Mutating a minibinder against Peptoniphilus SecB

The target was the preprotein translocase subunit SecB from Peptoniphilus: MTDKLDRKDSEMNGSINFEGYKILKSSFELNTEFSSDKPIDISIGLGHDYQIEETDMRVQLSVKVFEDAKNNDLPFELLLTIEGQFTFDKGVDAKKFLPNTLAILYPYIRAVVSSYTALANVTPLFIPTININNYLKNVEKESSCDIKNE

The starting binder had 94 residues: SIRKRHFIYLFFFPDGESGEITVEVEDDEDDPDNLILTVEYQFDDDEVNSFEIIYDKDDDVDDVLYDVREEIENADVDESKKDLMFDSVKSVLQ

Structure prediction before any mutation:
Amino acid sequence: MTDKLDRKDSEMNGSINFEGYKILKSSFELNTEFSSDKPIDISIGLGHDYQIEETDMRVQLSVKVFEDAKNNDLPFELLLTIEGQFTFDKGVDAKKFLPNTLAILYPYIRAVVSSYTALANVTPLFIPTININNYLKNVEKESSCDIKNE
Amino acid sequence: SIRKRHFIYLFFFPDGESGEITVEVEDDEDDPDNLILTVEYQFDDDEVNSFEIIYDKDDDVDDVLYDVREEIENADVDESKKDLMFDSVKSVLQ
């Protein structure tokens, strides 16, 4: 099977450096009062934030699975936030590379979700069932408001 | 304070229908006292629809959520989905 994973250093030509990530928040809570006698809706939230300081950029990527599960009669709640640290060459407009930073972080938060659900012995939840391409396209649209002057 | 939040909520229903709700909060570039809440939604293969609420950073979140509820009540979606939309926005605004 052909491996089609993007290489971040190739793609950026040295404009962006990924310095690593860390888990900022990790919360799993089983709903011990959950009843499984009716179909449930699957609810997944995916979001981000960022801060830029000179040539440094911190990017947070968050996932919310079954938010408020106890009040919504869902089987568990999983909340995760990871933060990536990125550095850029002097003069680079870091905000224009936000979609690239999210694409770098996405495999990590996907792995964390899969590990948590497996360890908690609940049905594995795939982030690939999330339309990540639509998410990244919306971020790209925000980043490219005036290409001529950039 | 959080000024540039962007969340997508994905729903997968037992009948095979799906839903996507995008909630974004960002600074108003023209007025530093304001935030712009943008909510975009699509269920199944229906049209993508959206609404926008501009509010003061000092406004009570409950007042903003009242306006959100009114916009959602006017949305052309099933009543069962309106609560999902509201809860998604509330989660972002906290």

The site centered on a target strand running from Ile42 to Glu53, flanked by Lys64 on a neighboring strand and by a helix bearing Tyr135 and Glu142. The binder's first strand lay antiparallel to it, with binder His6, Ile8, Leu10 and Phe12 making backbone hydrogen bonds to target His48, Leu46, Ile44 and Ile42, respectively.

All structures and binding effects here are model predictions, and experiments might show something different. Each variant was made by mutating the current lead, initially the starting binder, and was compared with it.

1. The variant p.Phe12Lys/p.Pro14Ala scored above the starting binder and became the current lead. Lys12 kept phenylalanine's backbone bond and side-chain contact with target Ile42. In the following loop, Ala14 still touched target Pro39 and added a backbone hydrogen bond to target Asp41. Replacing proline frees a backbone NH, which may explain the gain, though neither mutation was tested alone.

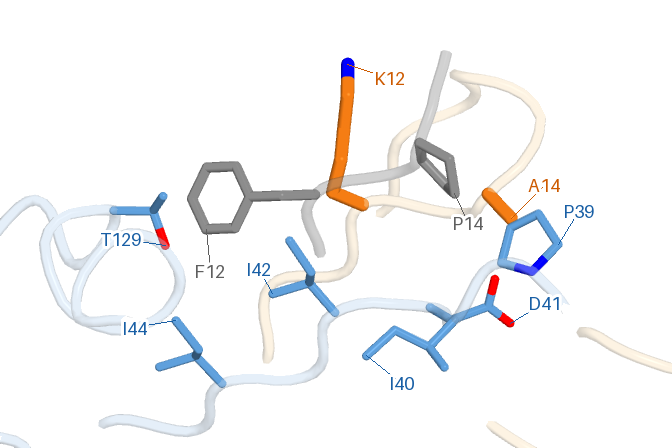
The p.Phe12Lys/p.Pro14Ala mutations near target Pro39, Asp41 and Ile42, with old side chains gray, new ones orange and target residues blue. The close-ups each come from a single predicted structure, whose polar contacts are dashed; the text counts only contacts that most of the models share.

2. With p.Phe7Tyr/p.Phe13Tyr, the design scored far below the current lead. Phe7 had rested against target Leu46, Gly47, Ser62 and Lys64, and Phe13 against target Asp41, but the variant could not be placed reliably. Each mutation added only a hydroxyl. One might have crowded the closely surrounded position 7, although position 13 could also have been responsible.

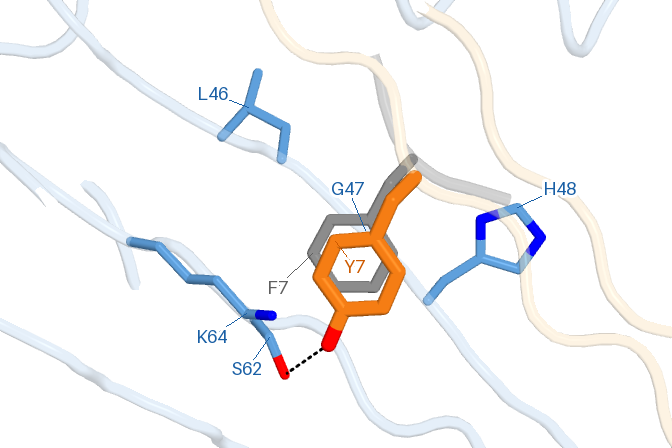
The p.Phe7Tyr mutation beside target Leu46, Gly47, Ser62 and Lys64.

3. The mutation p.Leu10Ile left predicted binding about the same and was not adopted. Both residues made the backbone bond to target Ile44, a main-chain interaction that apparently tolerated either isomer.

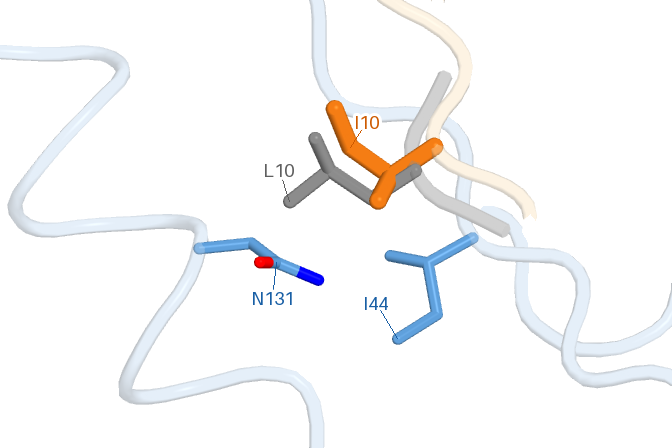
The p.Leu10Ile mutation near target Ile44 and Asn131.

4. The mutation p.Lys4Ala was predicted to improve binding and was carried forward. Lys4, early in the first strand, had only grazed target His48, Asp49 and Tyr50. Ala4 settled against Tyr50, and binder Arg3 gained contact with target Gln51. A small methyl group probably let this end of the strand lie closer than a long, charged side chain had.

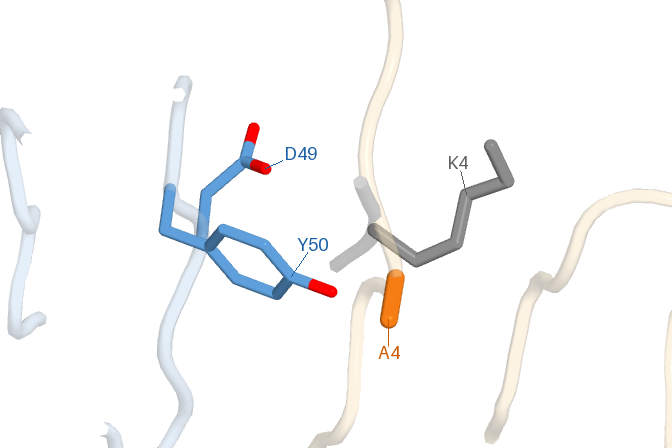
The p.Lys4Ala mutation beside target Asp49 and Tyr50.

5. The variant p.Tyr9Met was a poorer predicted binder than the current lead. Tyr9, in mid-strand, had covered target Gly45 and hydrogen-bonded to target Lys64. Methionine kept the first contact but lost the second, and binder Lys12 lost its side-chain contact with target Ile42. Tyrosine seemed to do two jobs, covering the exposed glycine while offering a polar tip to the lysine.

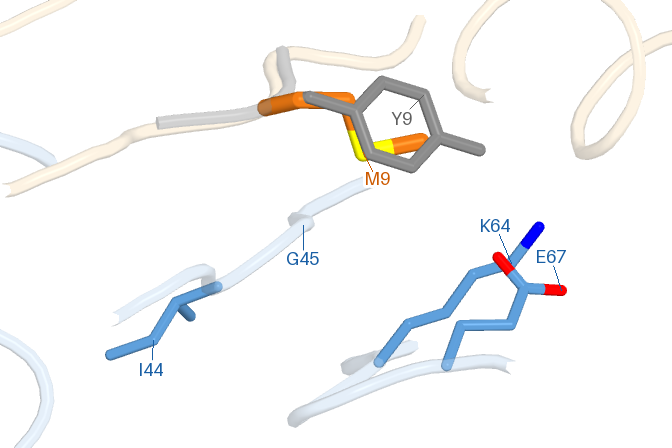
The p.Tyr9Met mutation near target Gly45, Lys64 and Glu67.

6. The pair p.Ala4Lys/p.Glu24Lys scored below the current lead. On the binder's second strand, Lys24 turned a like-charge encounter with target Glu142 into a salt bridge. The restored Lys4, however, again only skimmed target His48, Asp49 and Tyr50. Given variant 4, that reversion probably outweighed any benefit from the bridge, whose own value remained unknown.

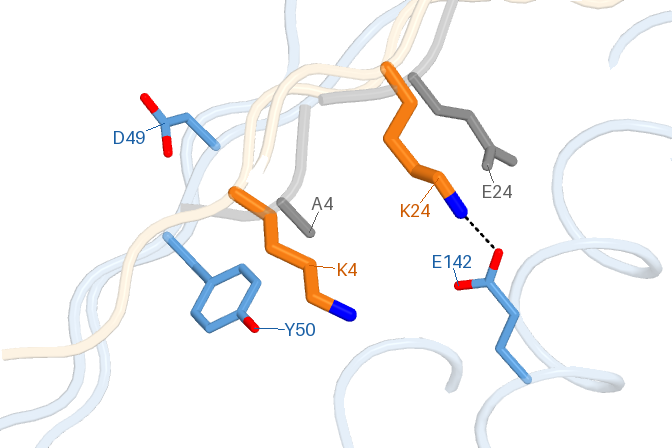
The p.Ala4Lys/p.Glu24Lys mutations with target Asp49, Tyr50 and Glu142.

7. Introducing p.Arg5Ile/p.Tyr9Lys was predicted to impair binding greatly. No dependable binding mode emerged. Arg5 had formed a salt bridge with target Asp49, which isoleucine cannot do, and Lys9 would have put a positive charge where tyrosine had bonded to target Lys64. Either change could have undermined the interface.

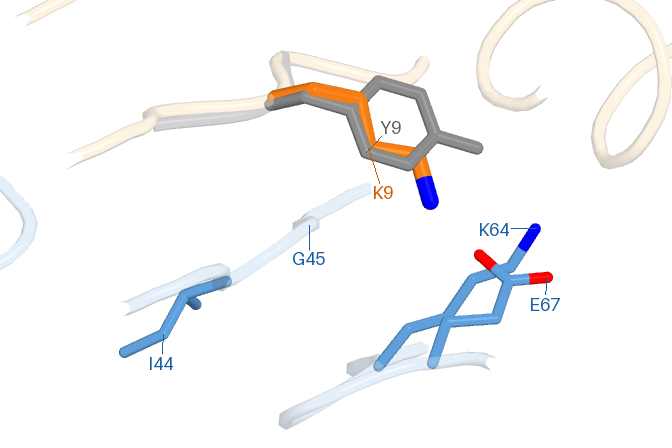
The p.Tyr9Lys mutation, laid onto the earlier design's pose, near target Gly45 and Lys64.

8. The variant p.Phe7Asn/p.Tyr9Gln was a much poorer predicted binder. Its position on the target was uncertain. The two original rings had lain over target Gly47 and Gly45, and both reached target Lys64. Because glycine has no side chain, it leaves room for a flat ring, and the smaller, polar amides probably filled that space poorly.

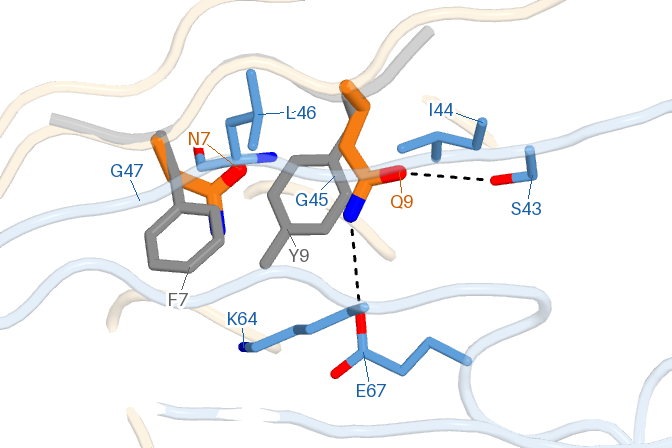
The p.Phe7Asn/p.Tyr9Gln mutations beside target Gly45, Gly47 and Lys64.

9. The mutation p.His6Arg gave a better predicted binder, which became the current lead. Arg6 kept histidine's backbone bond and side-chain contact with target His48 and, in this structure, exchanged contacts with target Tyr135 for a salt bridge to target Glu142. The strand pairing also lengthened, as binder Ile2 and Ala4 gained backbone bonds to target Ile52 and Tyr50. Arginine's reach and charge may have helped anchor this end.

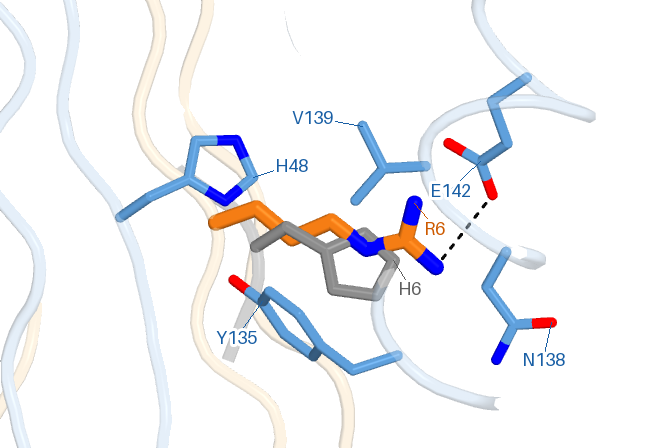
The p.His6Arg mutation among target His48, Tyr135, Asn138 and Glu142.

10. The variant p.Arg3Lys/p.Phe13Ala scored far below the current lead. Arg3 had made a salt bridge with target Asp49 and touched target Gln51, whereas Lys3 merely contacted Asp49. Ala13 hardly reached target Asp41, where phenylalanine had rested. The backbone bonds of binder Ile2 and Ala4 disappeared, as did the contact of binder Phe11 with target Ser43. Both ends of the strand seemed to loosen, so neither mutation could be singled out.

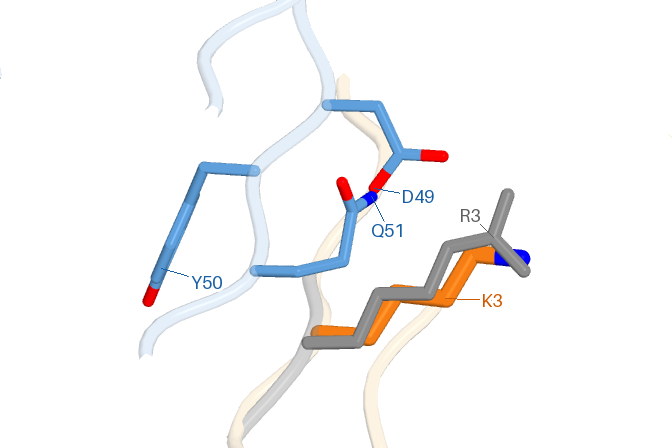
The p.Arg3Lys mutation beside target Asp49, Tyr50 and Gln51.

11. Together, p.Leu10Phe/p.Ala14Ile were predicted to impair binding. Phe10 kept the backbone bond to target Ile44 and added contact with target Ile130. Ile14 kept alanine's interactions and gained side-chain contact with target Ile40 and Asp41. The contacts did not explain the decline, a reminder that touching more of the target need not help.

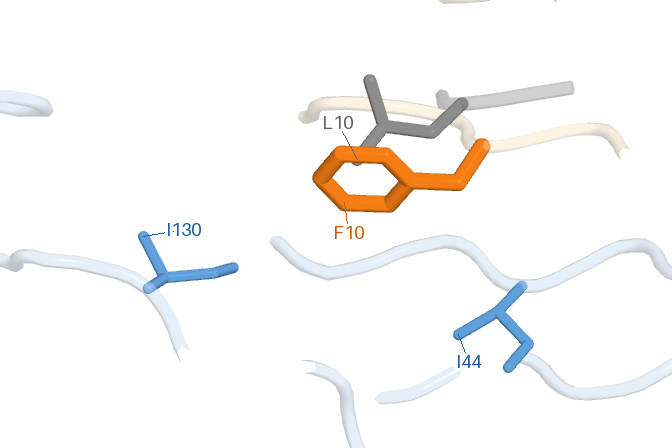
The p.Leu10Phe mutation near target Ile44 and Ile130.

12. With p.Ile2Lys, the design scored below the current lead. Ile2 had paired with the backbone of target Ile52, but Lys2 only brushed target Tyr50, and binder Ala4 lost both its backbone bond and its side-chain contact with that tyrosine. A charged residue probably suited this hydrophobic patch poorly and let the strand end fray.

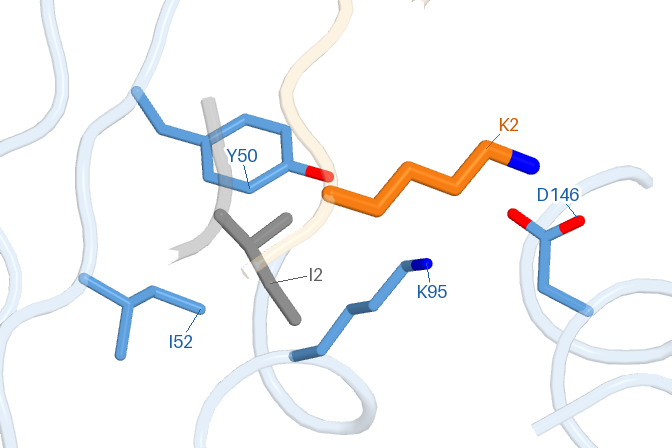
The p.Ile2Lys mutation near target Tyr50, Ile52 and Lys95.

13. The mutation p.Ala4Asn was predicted to impair binding severely. Asn4 lost alanine's close fit and backbone bond with target Tyr50, keeping only glancing contacts. Binder Ile2 came unpaired from target Ile52 and binder Arg5 left target Asp49, although binder Leu10 gained contact with target Asn131. Like lysine, asparagine was probably too large or too polar here.

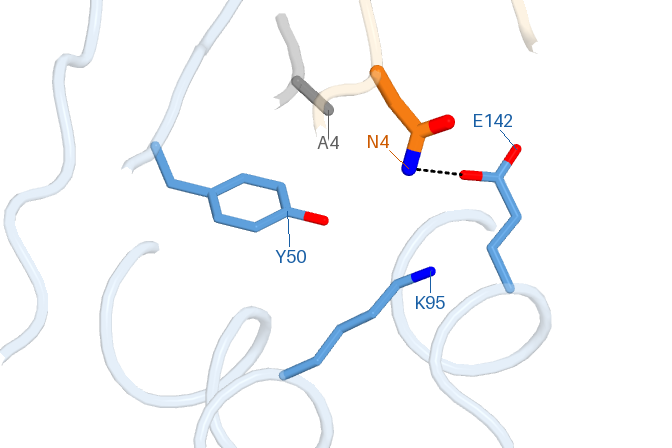
The p.Ala4Asn mutation near target Tyr50, Lys95 and Glu142.

14. The variant p.Tyr9Asp/p.Phe11Asp scored far below the current lead. It yielded no trustworthy complex. Tyr9 and Phe11 had covered target Gly45 and Ser43, and Tyr9 had bonded to target Lys64. Aspartate might attract that lysine, but it is short, costly to bury and unfavorable in strands, and these drawbacks presumably prevailed.

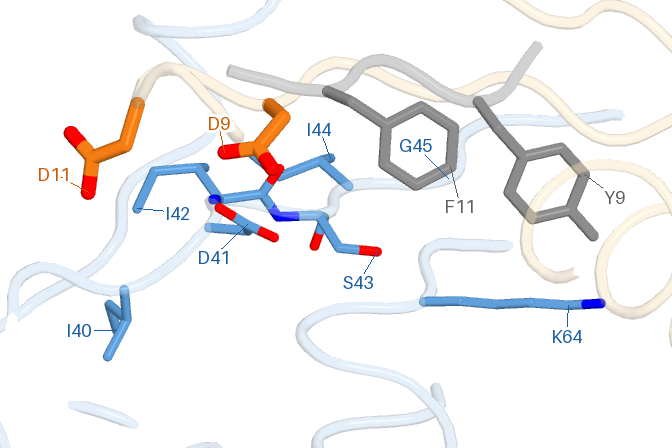
The p.Tyr9Asp/p.Phe11Asp mutations, laid onto the earlier design's pose, near target Ser43, Gly45 and Lys64.

15. The pair p.Ile2Leu/p.Lys12Tyr was predicted to improve binding and gave the next current lead. Leu2 kept the backbone bond to target Ile52 and added side-chain contacts with target Tyr50 and Ile52. Tyr12 met target Ile42 through backbone and side chain, as lysine had. The new hydrophobic contacts at position 2 offered a plausible explanation, but the tyrosine may also have contributed.

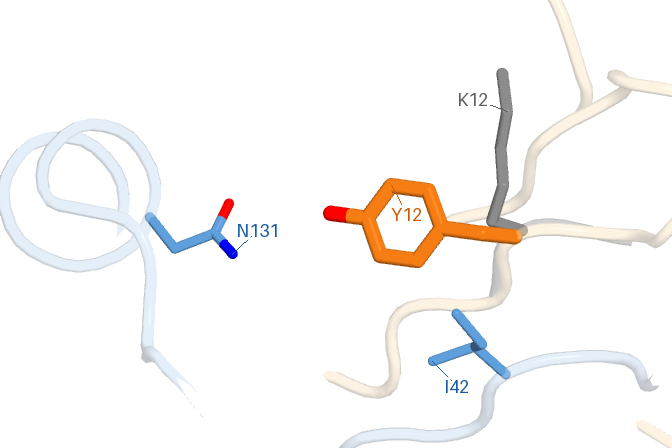
The p.Lys12Tyr mutation near target Ile42 and Asn131.

16. The variant p.Arg3His/p.Arg5Met was a far poorer predicted binder than the current lead. His3 replaced the salt bridge to target Asp49 with a hydrogen bond and lost contact with target Gln51, while Met5 touched Asp49 as arginine had. Binder Leu2 and Ala4 lost their backbone bonds, and binder Arg6 its side-chain contact with target His48. Removing two positive charges beside an aspartate probably loosened this end, though their shares were not separated.

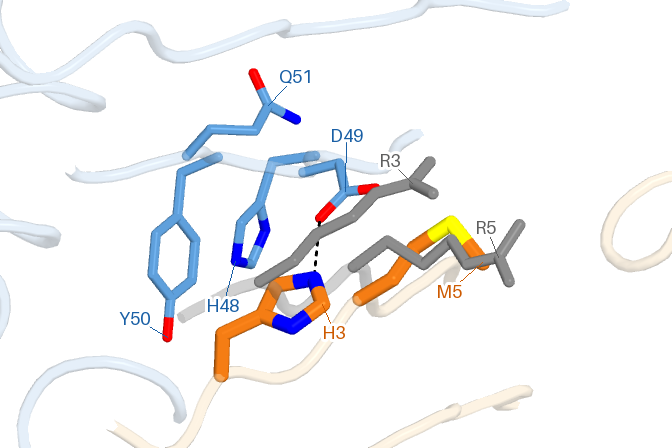
The p.Arg3His/p.Arg5Met mutations beside target His48, Asp49, Tyr50 and Gln51.

The best design overall was variant 15, which carried p.Ile2Leu/p.Lys4Ala/p.His6Arg/p.Phe12Tyr/p.Pro14Ala relative to the start: SLRARRFIYLFYFADGESGEITVEVEDDEDDPDNLILTVEYQFDDDEVNSFEIIYDKDDDVDDVLYDVREEIENADVDESKKDLMFDSVKSVLQ

It scored far above the starting binder, and its interface was modelled with confidence. In this structure, binder Arg6 contacted target His48, Tyr135 and Asn138, and the salt bridge seen in variant 9 was absent.

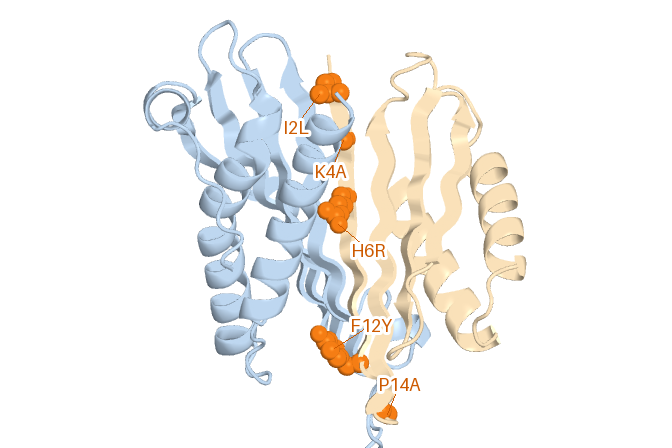
The final complex, with the target pale blue, the binder pale orange and side chains that differ from the start as orange spheres.

The predictions favored a binder strand paired with the target from Ile42 to Ile52, through the backbones of binder positions 2, 4, 6, 8, 10 and 12. Near target Tyr50 and Ile52, they preferred a hydrophobic residue at position 2 and a small alanine at 4. Arginine suited position 6 and, on evidence from paired mutations, positions 3 and 5 beside target Asp49. The best designs kept Phe7, Tyr9, Phe11 and Phe13 over target Gly47, Gly45, Ser43 and Asp41, with Tyr9 also bonding to target Lys64, though only position 9 was tested alone. Position 10 accepted leucine or isoleucine, position 12 kept its contacts with varied side chains, and alanine at 14 allowed an extra backbone bond. The predictions argued against lysine at 2, lysine or asparagine at 4, polar or charged replacements for the aromatic row, and changes that unpaired the start of the strand.